# Side-chain swaps in a minibinder against RaiA

The target was the bacterial ribosome-associated translation inhibitor RaiA.

Target sequence: MQFRYHDLGVDPEKVRHVVEREIRVLERRLSGLPADLPQLDITIEHHQRSDSYTARLLLRVPDRDLVARGAGQNPAQALRDAFSDLYDAIERHLSKLHREDAIRRARQHPGTVKPPVPPEEGS

Starting binder: GKIKYLVTIRFEGKERTAIATYDTDVGDVIDLEVEDLSEDEVDDFEREVSRGLADNNDEDFSAERIQ

Backbone model:
Amino acid sequence: MQFRYHDLGVDPEKVRHVVEREIRVLERRLSGLPADLPQLDITIEHHQRSDSYTARLLLRVPDRDLVARGAGQNPAQALRDAFSDLYDAIERHLSKLHREDAIRRARQHPGTVKPPVPPEEGS
Amino acid sequence: GKIKYLVTIRFEGKERTAIATYDTDVGDVIDLEVEDLSEDEVDDFEREVSRGLADNNDEDFSAERIQ
């Protein structure tokens, strides 16, 4: 996986350990997606008035962009929050792909796959 | 500053202990000493330790400052 920092409002050395840990976890979570080279953009802003941090993550995978955000009183908190949000977005995306694949296979072999539970709204 | 914690936490159905170094300027764990975990497991374990220290809850999580 390739990754870049954008508009980093913090010394990269201070967050290196946290980011490297989260990227390793992210790579494992992405093993269920198509194997094209994903790209991760990391933005961290320091808000000087409130002395707080926000983090934004943009993960580009072949099918779409996944966006996640986090905030905290220090940069590690903002990063942890953002990566946790990203992992949740990845899980939802993988679940959607698995349902769509099951429906496609059912159209090829009618009568072998039950329809998914009808949802409505989760957004 | 840096604080060392002796952490006891339940991970994958087993109670484990570890020594975590928390950096207050960073706001997270920056070093972890634990035995008998694979490289893939260590990152997930550290994330759970980090969450426990931040949230001060979860079943079977405790931390005692040792330095």

Every structure and effect described here was predicted, with no input from binding measurements.

## V26→I, E46→D and R47→E

Together, V26→I, E46→D and R47→E weakened the modelled interaction. In the binder's helix, R47 had paired with target E22 and rested against Y87, and glutamate did neither. Binder D46 kept the salt bridge to target R21, while I26 gained loop contacts. The charge reversal was a plausible cause, but was not tested alone.

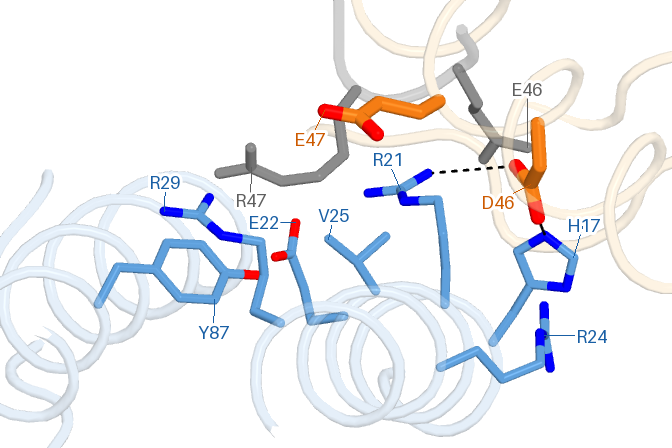
R47→E and E46→D near target R21, E22 and Y87, with old side chains gray, new ones orange and target residues blue. Dashes in these pictures mark polar contacts in a single prediction; the text counts only contacts that most of the models share.

## D28→Q

D28→Q made the modelled interaction much weaker. From the binder's third strand, aspartate had bridged target R21 and R80 while touching V18 and A76. The neutral mutant could not be placed reliably, suggesting that those arginines needed a negative partner.

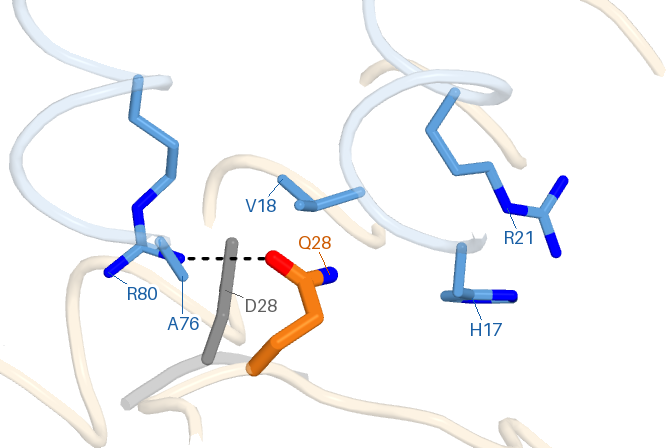
D28→Q with target V18, R21, A76 and R80.

## R47→V

With R47→V, the modelled interaction grew stronger. Valine gave up target E22 and Y87 to lie against R21, and binder D25 gained a salt bridge to target K14. The old arginine had sat near target R29, so relief of charge repulsion may have outweighed the lost contacts. This mutant became the parent sequence.

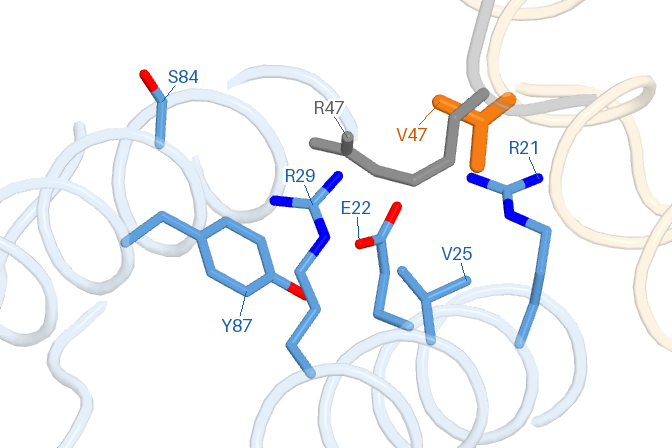
R47→V with target R21, E22, R29 and Y87.

## V26→M

V26→M greatly weakened the modelled interaction. The binder's loop valine had touched target K14 and shared a backbone hydrogen bond with A76. Methionine only grazed them, perhaps because its longer, unbranched chain seated the loop poorly.

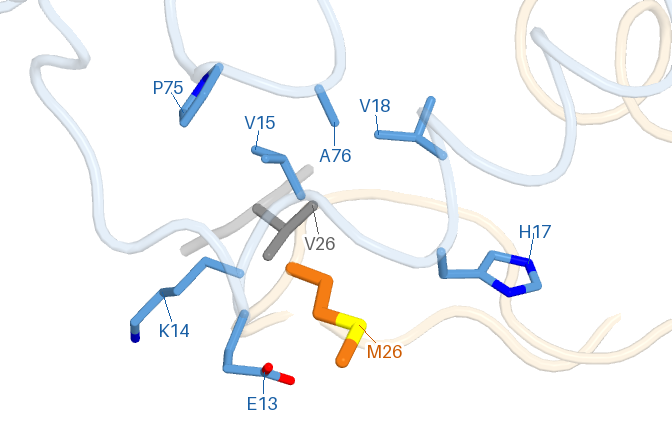
V26→M with target K14, H17 and A76.

## A54→F

The modelled interaction was much weaker after A54→F. This binder helix position went from scarcely reaching target Q77 and R80 to pressing a ring against both. The added contact did not explain the loss.

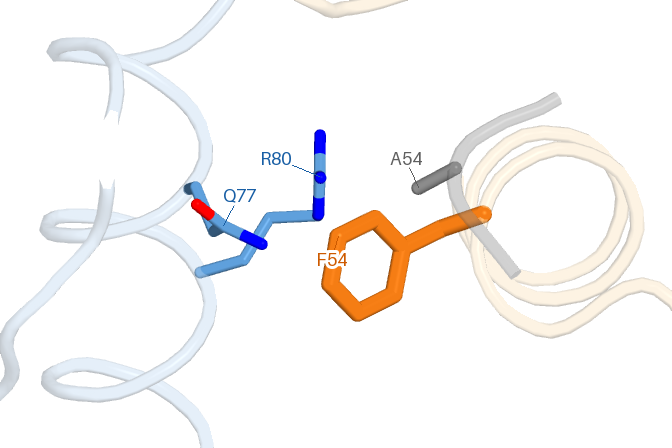
A54→F beside target Q77 and R80.

## D28→E, I30→F and D40→P

Combining D28→E, I30→F and D40→P left the modelled interaction far weaker, with no dependable bound arrangement. The original residues had engaged target R21 and R80, H17, and R28, respectively. A longer acid, a bulky ring or a helix proline could each have been responsible.

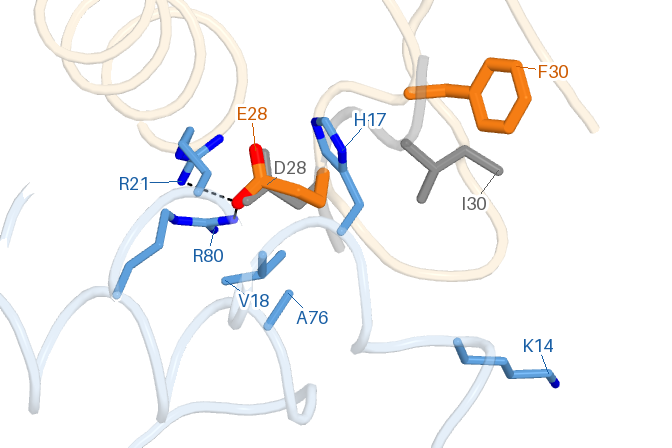
D28→E and I30→F with target H17, R21 and R80.

## E46→L

E46→L weakened the modelled interaction sharply. The binder's helix glutamate had hydrogen-bonded to target H17 and paired with R21. Leucine could offer neither bond, which probably explained why the mutant found no convincing placement.

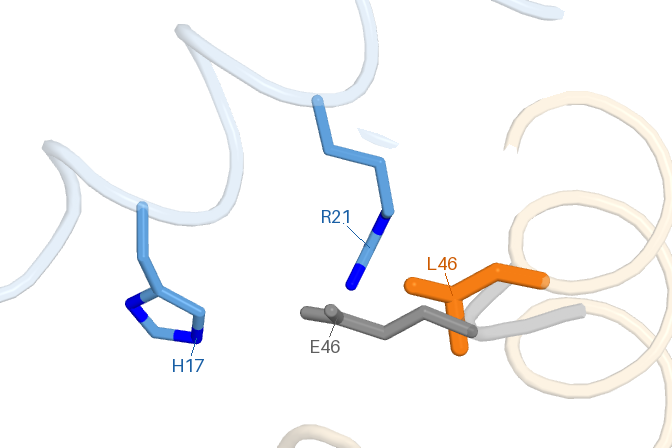
E46→L beside target H17 and R21.

## I30→K, D40→L and E46→N

A much weaker modelled interaction followed I30→K, D40→L and E46→N. Binder L40 and N46 still reached target R28 and R21, respectively, but without salt bridges, and binder position 30 lost its backbone bond to target H17. Removing two acids and adding a base likely suited this arginine-rich surface poorly.

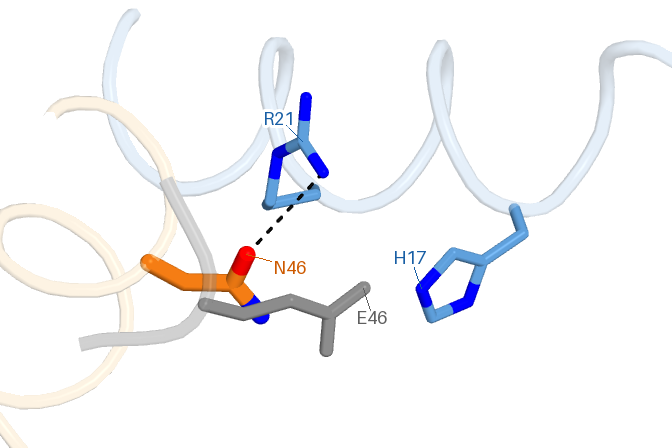
E46→N with target H17 and R21.

## V26→I, D40→Q and A54→Q

The mutant carrying V26→I, D40→Q and A54→Q had a far weaker modelled interaction. Binder I26 preserved valine's contacts, and Q54 added a hydrogen bond to target R80. However, the salt bridges from binder D40 to target R28 and binder D25 to target K14 disappeared. No single swap could be blamed.

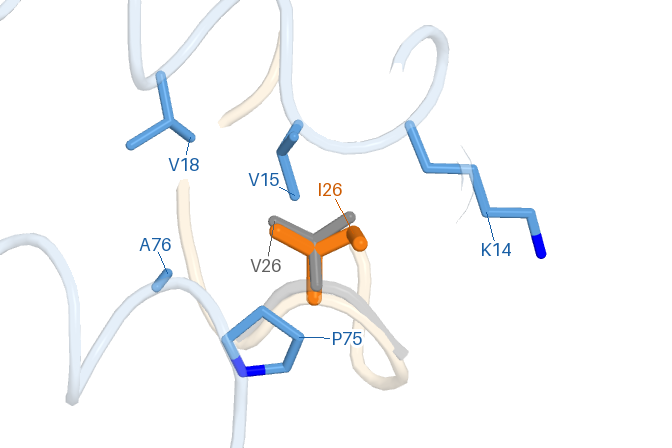
V26→I near target K14 and A76.

## I30→H

I30→H made the modelled interaction weaker. The binder's strand lost its backbone hydrogen bond to target H17, and the neighbouring loop lost bonds to target K14 and A76, suggesting that the disturbance spread beyond the swap.

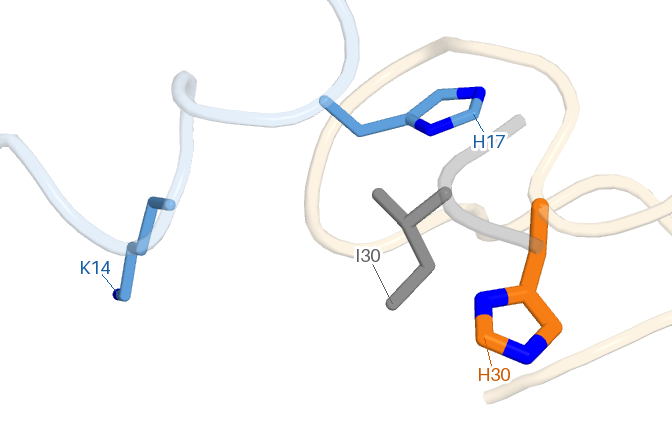
I30→H beside target K14 and H17.

## I30→V, S38→T and D44→E

With I30→V, S38→T and D44→E, the modelled interaction weakened. Binder E44 kept target R28 and added V25 and R29, while binder loop position 38 still made no lasting contact. The loss of backbone bonds to target H17 and A76 may have outweighed those gains.

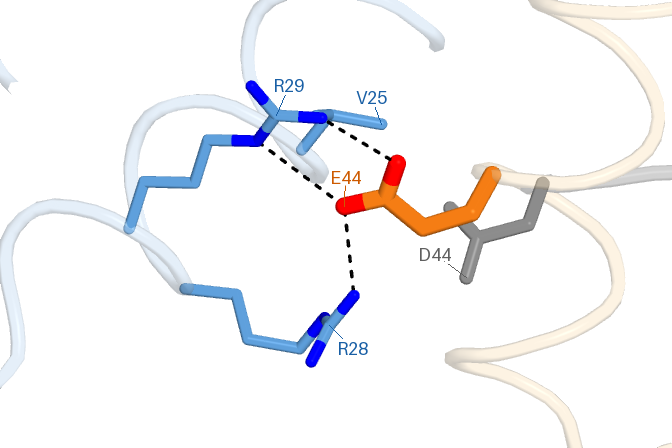
D44→E with target V25, R28 and R29.

## D43→E

D43→E produced a much weaker modelled interaction. The longer helix side chain retained its salt bridge to target R24 but no longer lay against R21, and binder I30 lost its bond to target H17. Length apparently mattered even with charge preserved.

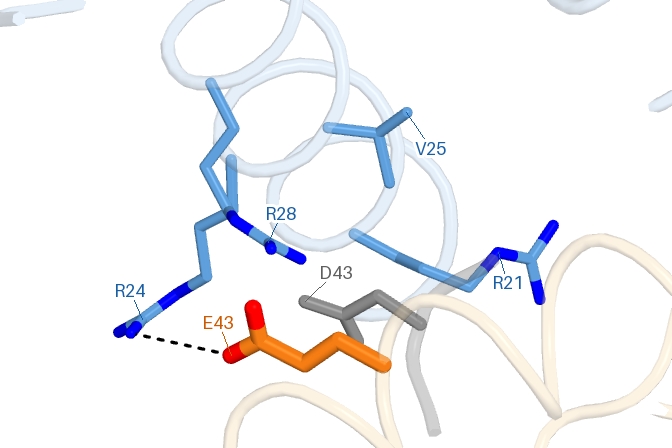
D43→E with target R21 and R24.

## G27→E

The modelled interaction became weaker with G27→E. At the start of the binder's third strand, glutamate kept the backbone bond to target R80 and added contact with N74. The adjacent binder residues D25 and V26 lost their hold on target K14 and A76, possibly the greater cost.

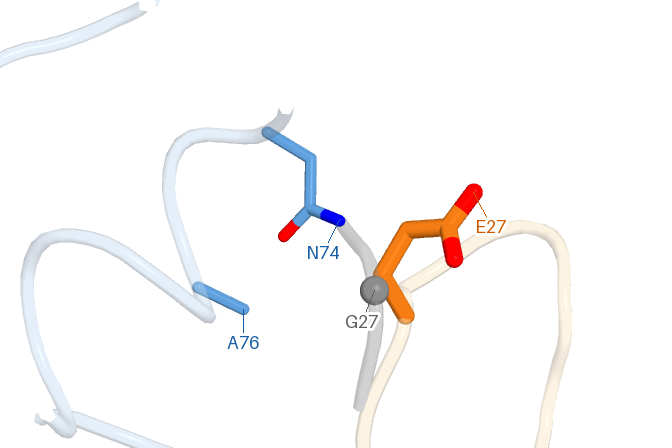
G27→E beside target N74 and A76.

## G27→L

G27→L left the modelled interaction far weaker. Leucine also reached target N74 while the binder's loop lost the same links to target K14 and A76. That an acid and a hydrophobe shared this effect suggested that added bulk shifted the loop.

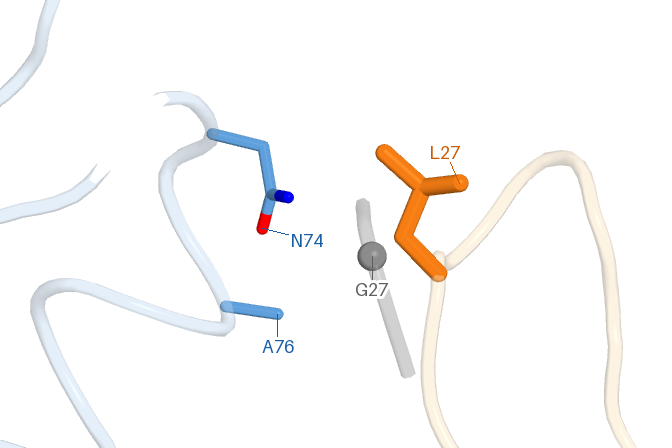
G27→L beside target N74 and A76.

## V26→I, G27→F and V47→R

Together, V26→I, G27→F and V47→R strengthened the modelled interaction. Binder I26 lay against target K14 and H17, giving up the A76 backbone bond, while binder F27 met target N74 and kept its backbone bond to R80. The restored arginine paired with target E22, touched R21 and Y87, and hydrogen-bonded to S84 and the R80 backbone.

Unlike in the starting binder, R47 showed no close approach to target R29's charge. The changed loop may have allowed it a better position, though no swap could be credited alone. All three were carried into the new parent sequence.

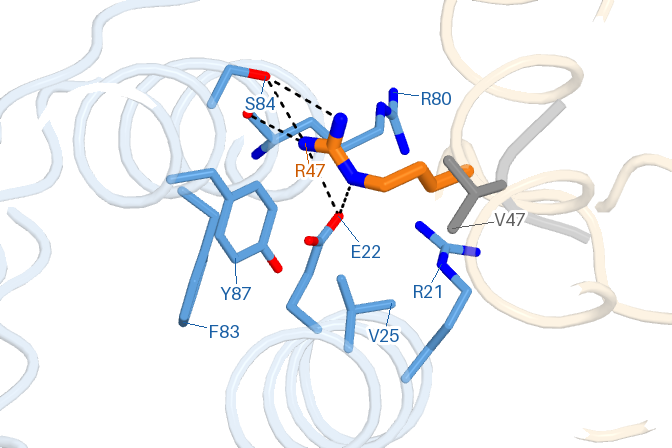
V47→R with target E22, R80, S84 and Y87.

## I26→V, F27→E and I30→V

I26→V, F27→E and I30→V weakened the modelled interaction greatly. Binder V26 only brushed the target, and E27 gained a hydrogen bond to target N74 but lost the backbone bond to R80. Binder V30 still touched target H17. Farther away, binder D55 lost target Q77 and R80, suggesting a wider shift.

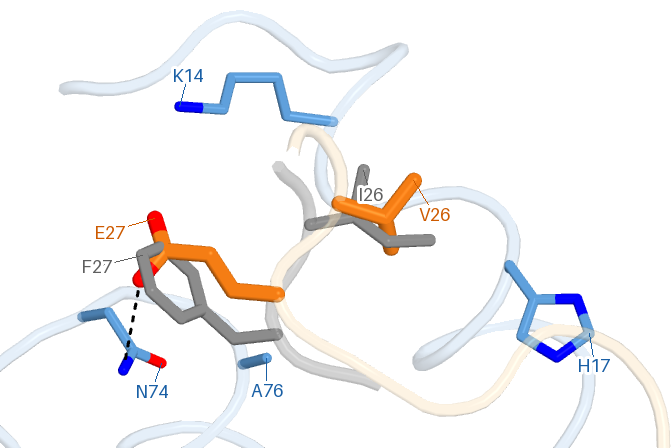
F27→E and I26→V with target K14, H17, N74 and A76.

## F27→L, R51→E and D55→E

After F27→L, R51→E and D55→E, the modelled interaction was much weaker. Binder L27 kept phenylalanine's contacts, and E51 in the helix gained a salt bridge to target R80. Binder loop residue 55, however, let go of target Q77 and R80. That loss may have contributed, but the swaps were not separated.

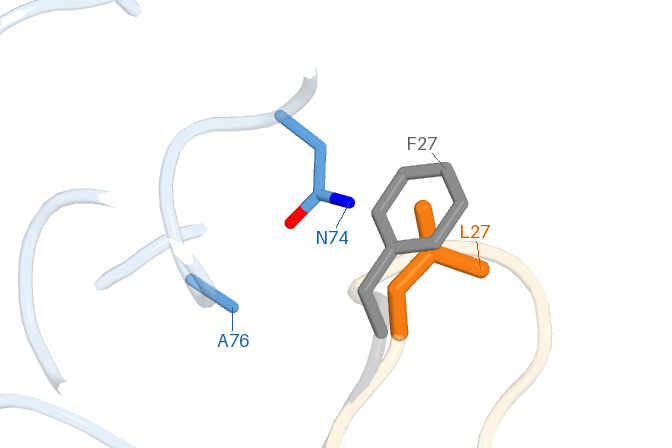
F27→L near target N74 and A76.

## E59→P

E59→P sharply weakened the modelled interaction. Neither residue at this binder loop position made lasting target contact, yet binder D44 lost target V25 and R28, and binder D55 lost target Q77. Proline may have acted indirectly by constraining the backbone.

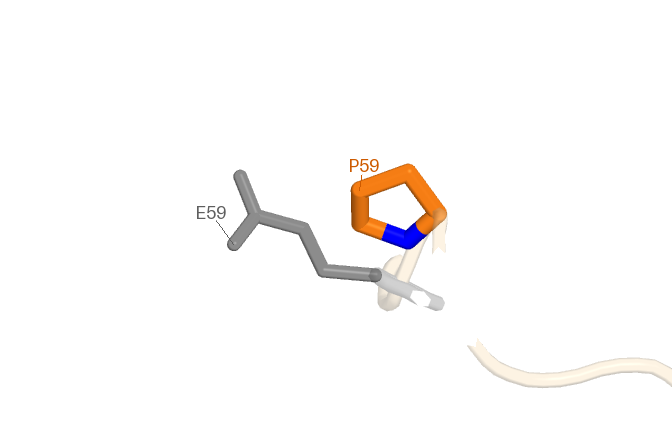
E59→P, with the old binder laid onto the new pose and no target residue near enough to draw.

## E48→L

E48→L gave a weaker modelled interaction. This helix position had no stable target partner before or after. The salt bridge with target R28 passed from binder D44 to D40, and D44 left target V25, but the contacts did not reveal why.

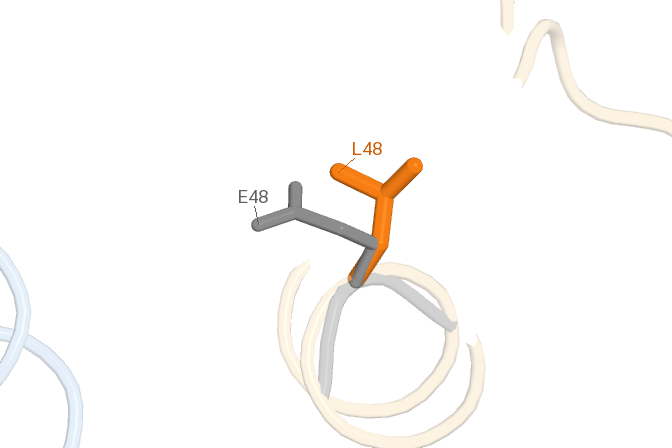
E48→L, with no target residue near enough to draw.

## The resulting binder and what RaiA favored

The best design came from the V26→I, G27→F and V47→R mutant. It differed from the start only by I26 and F27, and its modelled interaction was far stronger, with a confidently predicted interface.

Final binder: GKIKYLVTIRFEGKERTAIATYDTDIFDVIDLEVEDLSEDEVDDFEREVSRGLADNNDEDFSAERIQ

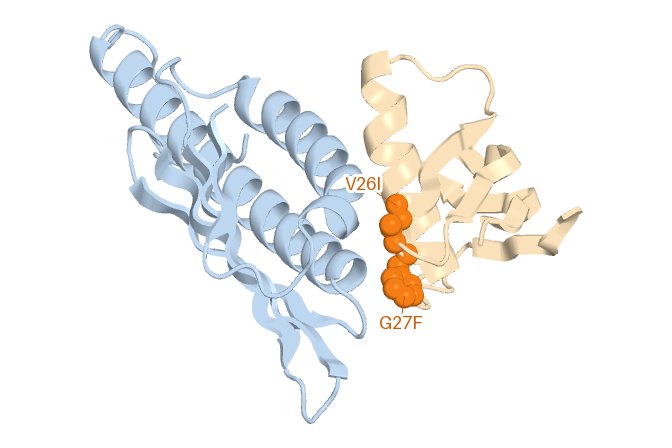
The whole final complex, with the target pale blue, the binder pale orange and side chains differing from the start as orange spheres.

The predictions favored binder acids facing the target's arginines: D28 between R21 and R80, D43 at R24 and R28, D44 at R28 and R29, E46 at R21, and D55 at R80, with D40 also against R28. Beside these, they favored hydrophobic binder residues I26, F27 and I30 against target K14, H17 and N74. At binder position 47, valine did better with the original loop, while arginine reaching target E22, S84 and Y87 was favored in combination with I26 and F27.

The predictions disfavored neutral replacements for binder D28 or E46, a longer acid at 43, methionine at 26, glutamate or leucine at 27, histidine at 30 and phenylalanine at 54. They also favored keeping binder E48 and E59, although neither steadily touched RaiA.